The target is a PadR family transcriptional regulator from an unclassified Streptomyces.

Target sequence: MLELSILGFLYEEPLHGYELKERIKALSGHVRPVSDGALYPAITRLVDAGLLDQHTEPGSGAAPRRILSLTDTGRADLLERLRHPKQAEITDQVRFNTLLSFLRHLGDPREQAAVLRRRQEFLLAPTSFFYEDGEPVRAEQAGDLFRQGMLRVARATGTAERAWLAEAIELLEA

Starting binder: HLSEEEEAELFYEIERKIREEAIAKAKARGDKKLEDIATKGLEFIQKVHEKFGPIGLMELMSQ

Folding the sequences together gives this model.
Amino acid sequence: MLELSILGFLYEEPLHGYELKERIKALSGHVRPVSDGALYPAITRLVDAGLLDQHTEPGSGAAPRRILSLTDTGRADLLERLRHPKQAEITDQVRFNTLLSFLRHLGDPREQAAVLRRRQEFLLAPTSFFYEDGEPVRAEQAGDLFRQGMLRVARATGTAERAWLAEAIELLEA
Amino acid sequence: HLSEEEEAELFYEIERKIREEAIAKAKARGDKKLEDIATKGLEFIQKVHEKFGPIGLMELMSQ
């Protein structure tokens, strides 16, 4: 998902490396900080693949500044990633939120709705943690205040997301 | 104020209605894949609700 975020932010405008880093940091919140050890190798891979252009300017100190922009190939690659996400990008909440952050770039409401419908299908399906065919199975669990709170939040979030997906899909297909 | 059981029954009713509406919309547009998925999802929550009650369903769906 780091590559998607790099491409996604650069789709609108060229950015200095530090600006890109700060935008990626703000997107994931303070839960998953982005290290230089992950960010710069990803940028290098995207430049080597012809998806980004990199222009280096002298800094005021010893450190040069990088200006990054999408190539035409990079713009097409981003749109393809958004149209046809991998299944893990649909099922993992963090990865799906990253897709949502850039889904506006598709421009076609029907393509946007198609992505949302894949998530809706996942969230409406039965759970897969049954041990016995045809019968619901529930693990015995000792309840405690903190586990109850965690489960309550997860439940409320799931219900809200399912409701929102139904509304958003209808609006996009109207 | 709702009791824990009343909150759990409300949760079940909301999740059931979400799936019923998804089934109706899938039928209207000819979306057989979504219709099948949502129908199986509805059957699952109904079966769990019957077997474990609304609190049991709410706990199961929160895992």

All structures here are predictions, and every outcome is computed from them rather than measured.

The first mutant puts phenylalanine in place of the binder's Gly41, and computed binding goes down. Gly41, on helix 2, grazes target Leu124, Ala125 and Pro126, whereas the mutant cannot be placed reliably, perhaps because a ring has no room there. The starting binder remains the template.

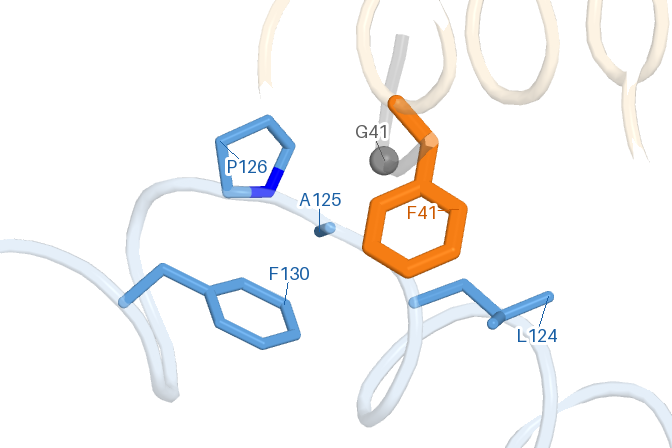
Phenylalanine in place of Gly41 near target Leu124, Ala125 and Pro126, with the old residue gray, the new orange and the target's blue. Each close-up shows one of several predicted models, with close polar atoms joined by dashes; the text goes by what most predictions agree on, which may be fewer bonds.

With tyrosine in place of Leu60, on helix 3, the modelled interface improves. Leucine rests against target Phe129 and Arg138; tyrosine instead meets Phe130 and Pro136 and hydrogen bonds to the Phe130 backbone. A ring bearing a hydroxyl seems to suit this target loop, and the mutant becomes the template.

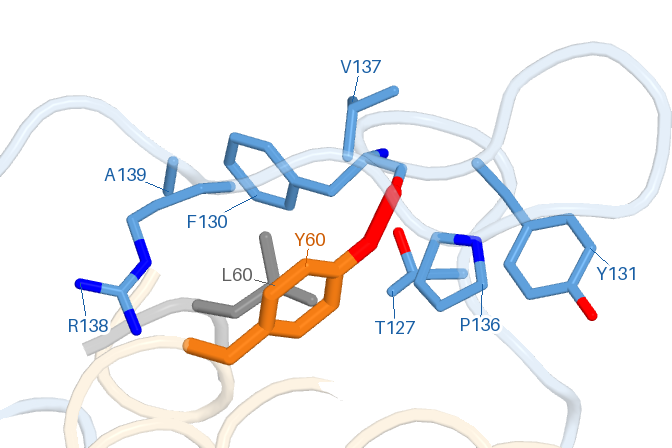
Tyrosine in place of Leu60, with target Phe130, Pro136 and Arg138.

Arginine in place of Lys33, tyrosine in place of Ile37 and isoleucine in place of Phe52 are together disfavored by the calculation. On the template's helix 2, Lys33 pairs with target Glu121, Ile37 lies against Glu121, Leu124 and Ala125, and Phe52 covers Pro136 through Arg138. The mutant has no dependable pose to show which mutation is responsible, and it is dropped.

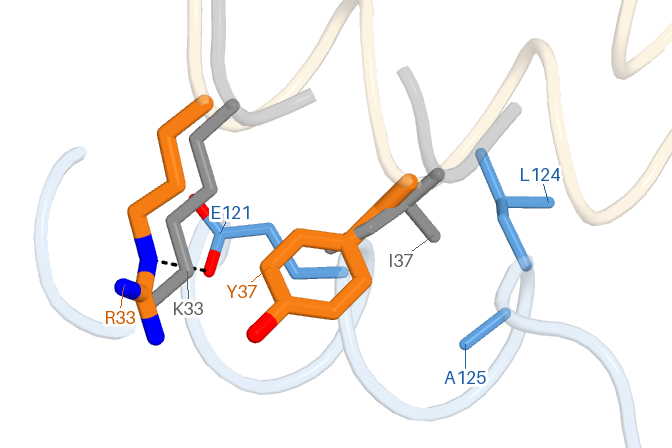
Tyrosine in place of Ile37 and arginine in place of Lys33, with target Glu121, Leu124 and Ala125.

For arginine in place of Glu21, histidine in place of Lys25 and serine in place of Gly41, the predicted effect is positive. On helix 1, Glu21 has no stable partner, but arginine forms salt bridges with target Glu167 and Glu170. His25 trades lysine's salt bridge to Glu170 for packing there and a hydrogen bond to target Glu173. Ser41, much smaller than the earlier phenylalanine, hydrogen bonds to the target's Leu124 backbone. Any of these could contribute, and all three are kept.

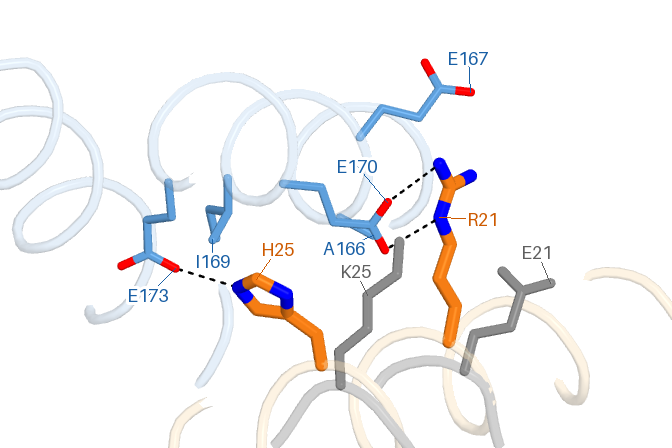
Histidine in place of Lys25 and arginine in place of Glu21, with target Glu167, Glu170 and Glu173.

With threonine in place of Ile14 and lysine in place of Arg16, both on helix 1, computed binding goes up. The contacts do not explain why: before and after, position 14 only brushes target Thr159 and position 16 has no lasting partner. Both mutations join the template.

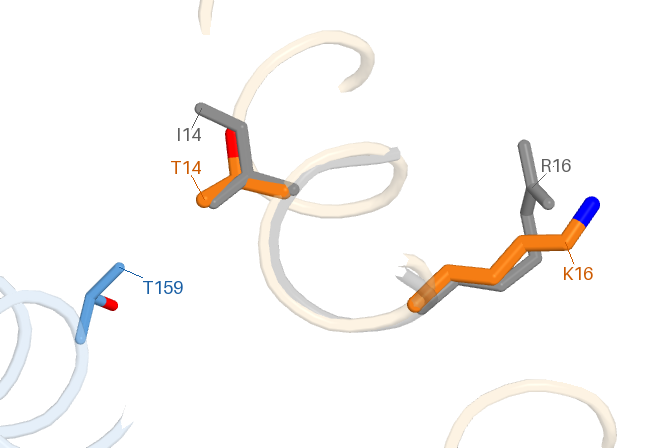
Threonine in place of Ile14 and lysine in place of Arg16, with target Thr159.

Valine in place of Arg19 and phenylalanine in place of Tyr60 make the modelled interaction much weaker. Valine scarcely reaches target Leu124, against which arginine lies, and binder Ser41 loses its hydrogen bond there. Phe60 keeps target Pro136 but, lacking the hydroxyl, gives up Phe130 and its backbone hydrogen bond. Either mutation may be costly, and neither is kept.

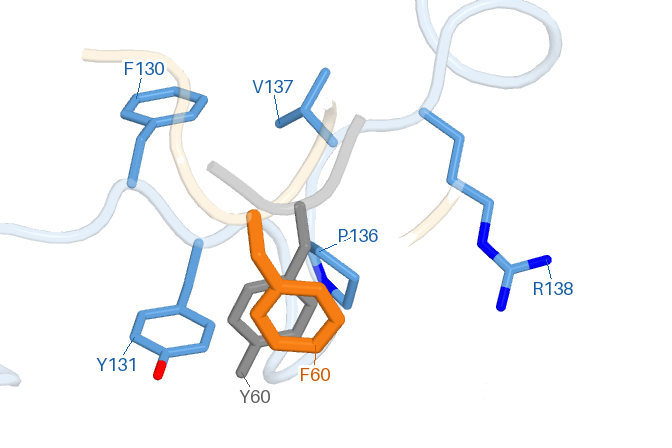
Phenylalanine in place of Tyr60, with target Phe130 and Pro136.

A mutant with aspartate in place of Arg21, glutamine in place of Phe52 and leucine in place of Tyr60 is strongly disfavored by the calculation. Aspartate forfeits the salt bridges to target Glu167 and Glu170. Glutamine exchanges aromatic packing along the target loop for a hydrogen bond to the Pro136 backbone, and leucine loses the bond to target Phe130. These losses probably add up, and the template stands.

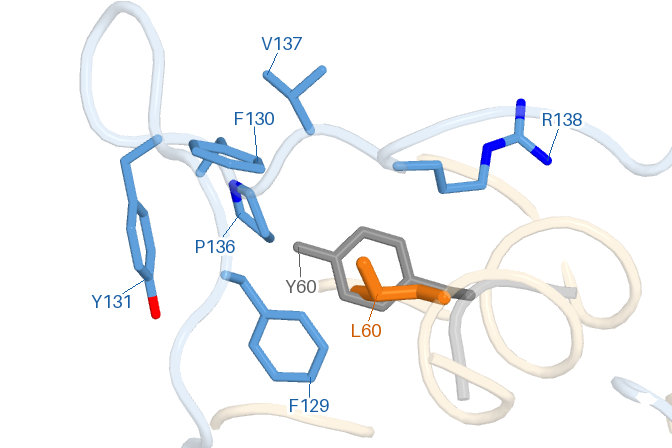
Leucine in place of Tyr60, with target Phe129, Phe130 and Arg138.

With tyrosine in place of Glu15 and methionine in place of Ile18, the modelled interface deteriorates sharply. On the template's helix 1, Glu15 hydrogen bonds to target Thr159 and pairs with Arg162, while Ile18 sits against Arg162 and Ala163. Removing the acid may be part of the cost, but the mutant's placement is uncertain. It is set aside.

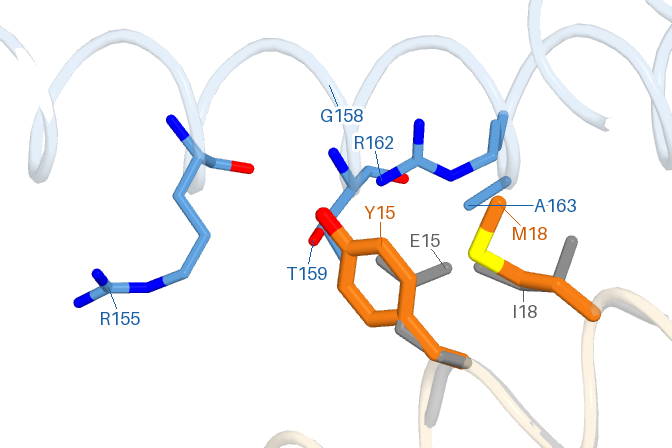
Tyrosine in place of Glu15 and methionine in place of Ile18, overlaid on the template's pose near target Thr159, Arg162 and Ala163.

Methionine in place of Leu34, on helix 2, leaves computed binding about the same. The longer side chain keeps target Gln120 and also reaches Glu121, while binder Phe52 loses touch with target Pro136. The template retains leucine.

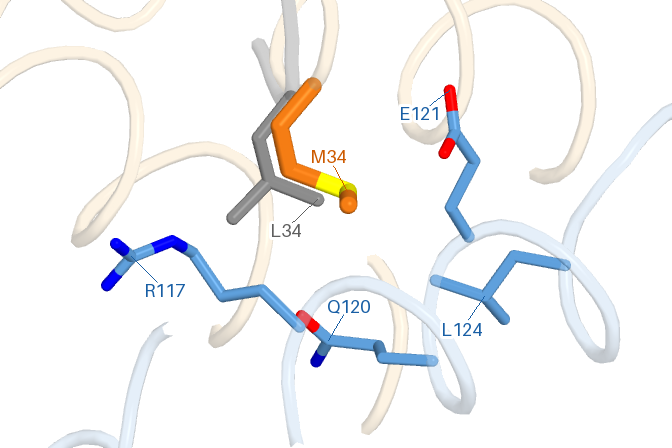
Methionine in place of Leu34, with target Gln120 and Glu121.

For aspartate in place of Arg21, glutamate in place of His25, lysine in place of Met58 and phenylalanine in place of Glu59, the predicted effect is strongly negative. No trustworthy pose emerges, but the old contacts suggest mismatched charges. The new acids would face target Glu167, Glu170 and Glu173, lysine would meet target Arg155, and phenylalanine cannot keep the salt bridge to target Arg138. None is carried forward.

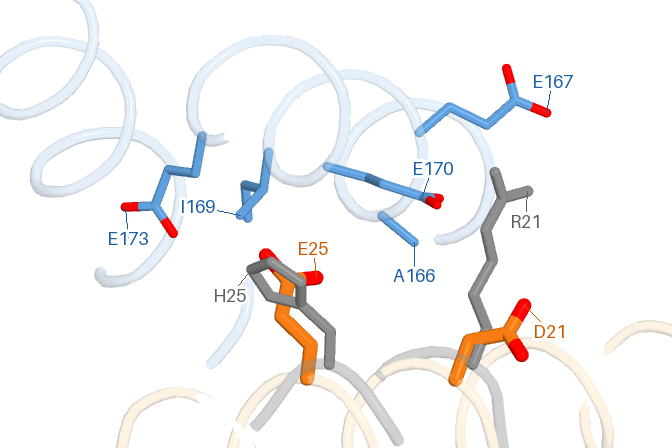
Glutamate in place of His25 and aspartate in place of Arg21, with target Glu167, Glu170 and Glu173.

With tyrosine in place of Phe11, arginine in place of Glu15 and lysine in place of Arg21, computed binding goes down steeply. In the template, these positions meet target Arg155, Arg162 and the Glu167/Glu170 pair, respectively. Arg15 would turn a salt bridge into repulsion, a plausible cause, though the mutations are not separated and the pose is unresolved. The template is unchanged.

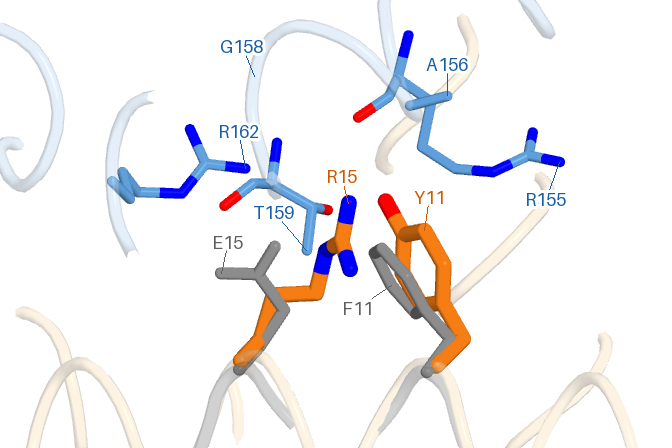
Arginine in place of Glu15 and tyrosine in place of Phe11, overlaid on the template's pose near target Arg155, Thr159 and Arg162.

Given leucine in place of Phe11, valine in place of Ala22, methionine in place of Leu34 and phenylalanine in place of Gly56, the modelled interaction gets stronger. Leu11 keeps target Arg155, and Met34 adds target Arg117 and Glu121. Val22 and Phe56 settle against target Gln120 and Arg138, respectively, which their smaller predecessors hardly reach. Filling those gaps may matter more than the methionine, which is neutral alone. All four enter the template.

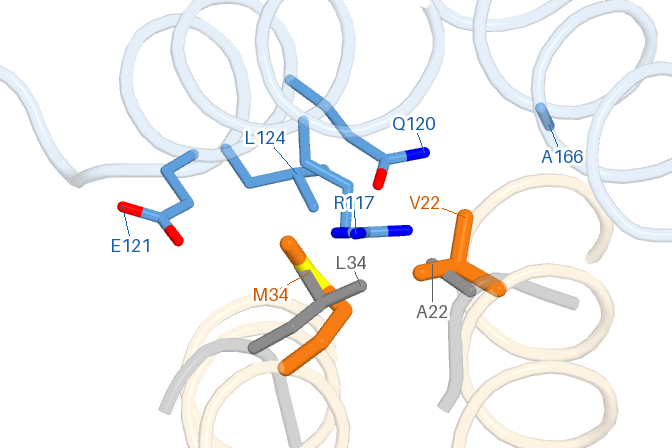
Methionine in place of Leu34 and valine in place of Ala22, with target Arg117, Gln120 and Glu121.

Alanine in place of Val22, tryptophan in place of Ile37, leucine in place of Ala38 and tyrosine in place of Lys51 are heavily disfavored by the calculation. Ala22 loosens the contact with target Gln120, and Tyr51 loses the salt bridge to target Glu135. Trp37 and Leu38 press against the target from Leu124 to Pro126, and the binder shifts, perhaps pushed by their bulk, parting its Glu15 from target Thr159. The mutant is dropped.

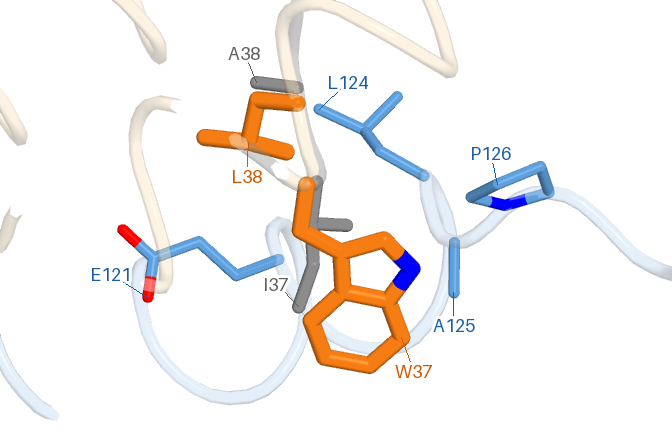
Tryptophan in place of Ile37 and leucine in place of Ala38 near target Leu124, Ala125 and Pro126, with the template overlaid on the new pose.

With glutamine in place of Ile18, the modelled interface deteriorates. Glutamine gains a hydrogen bond to the target's Arg162 backbone but loses Ala163, suggesting that nonpolar fit is worth more here. Isoleucine stays.

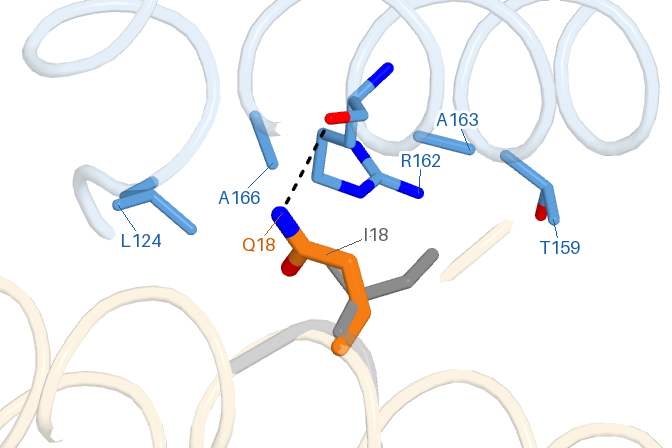
Glutamine in place of Ile18, with target Arg162 and Ala163.

Serine in place of Glu15 makes the modelled interaction far weaker. Short and uncharged, serine loses both the hydrogen bond to target Thr159 and the salt bridge to Arg162. This lone mutation points to glutamate as an anchor, and the template keeps it.

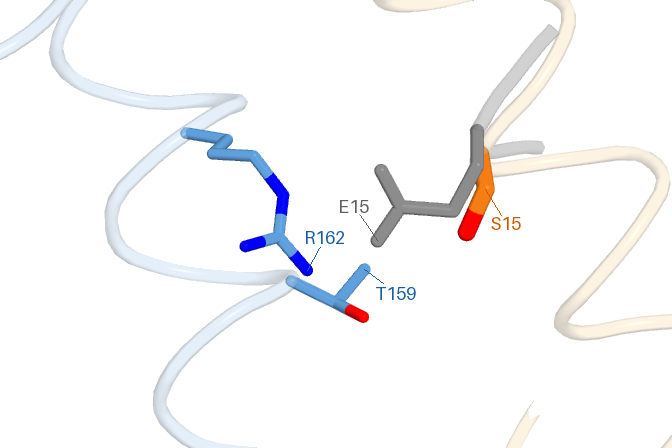
Serine in place of Glu15, with target Thr159 and Arg162.

For methionine in place of Ile18, the predicted effect is negative. Methionine still touches target Arg162 but swaps Ala163 for Ala166. Like glutamine it is unbranched, so isoleucine's shape appears to count beyond its hydrophobicity. The template stands.

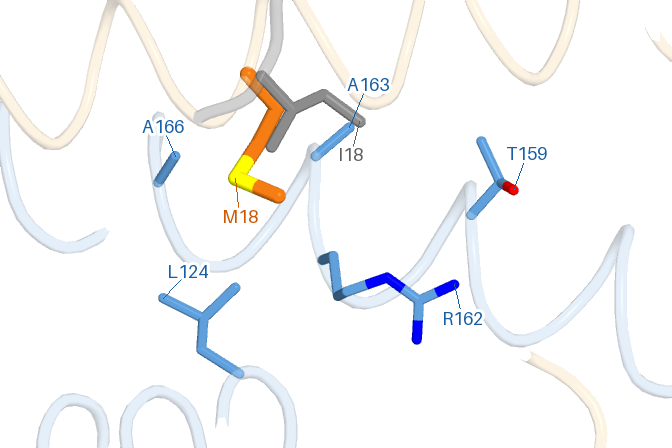
Methionine in place of Ile18, with target Arg162, Ala163 and Ala166.

Glycine in place of Ala8, on helix 1, is favored by the calculation. Neither residue holds a target contact, so there is no local explanation. Farther away, binder Phe52 gains target Phe129 and Tyr131 and binder Phe56 gains Phe129, while binder Phe44 and Val48 lose contacts on that loop. The mutation is kept.

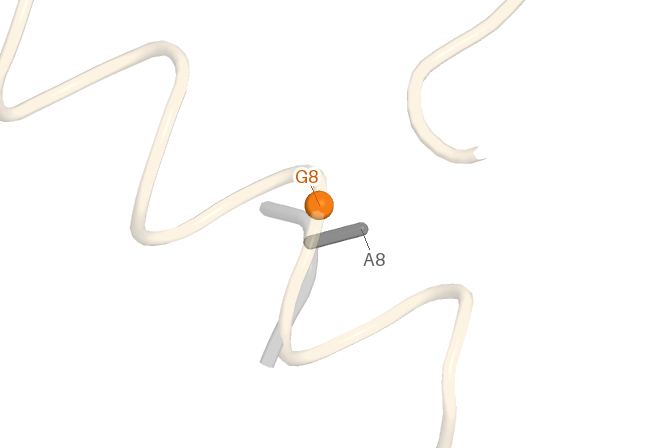
Glycine in place of Ala8, with no target residue near enough to draw.

This mutant is the best design overall, with a confidently predicted interface and computed binding far above that of the start.

Final binder: HLSEEEEGELLYETEKKIRERVIAHAKARGDKKMEDIATKSLEFIQKVHEKFGPIFLMEYMSQ

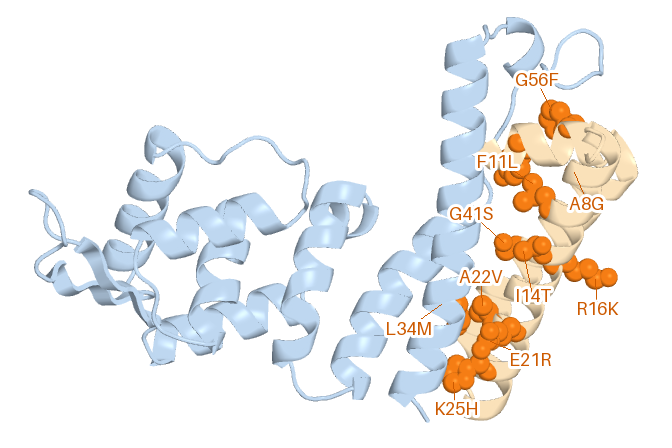
The final complex, with the target pale blue, the binder pale orange and side chains changed from the start as orange spheres.

The predictions favor a binder whose helix 1 matches the target's charges: Glu15 against target Thr159 and Arg162, branched Ile18 against Arg162 and Ala163, and Arg21 and His25 toward the acidic Glu167, Glu170 and Glu173. They also favor moderate nonpolar side chains near target Gln120, a small hydrogen bonding residue at binder position 41, and aromatics at 52, 56 and 60 along the target's loop. Binder Tyr60 bonds to that loop's backbone, at Phe130 in earlier models and Thr127 in the final one. Among these choices, single mutations support Glu15, Ile18 and Tyr60, while the rest rely on combined mutants. The calculation disfavors a large ring at position 41, loss of the acid at 15, and combinations that add bulk at 37 or 38, remove the hydroxyl at 60 or aim acids at the target's glutamates.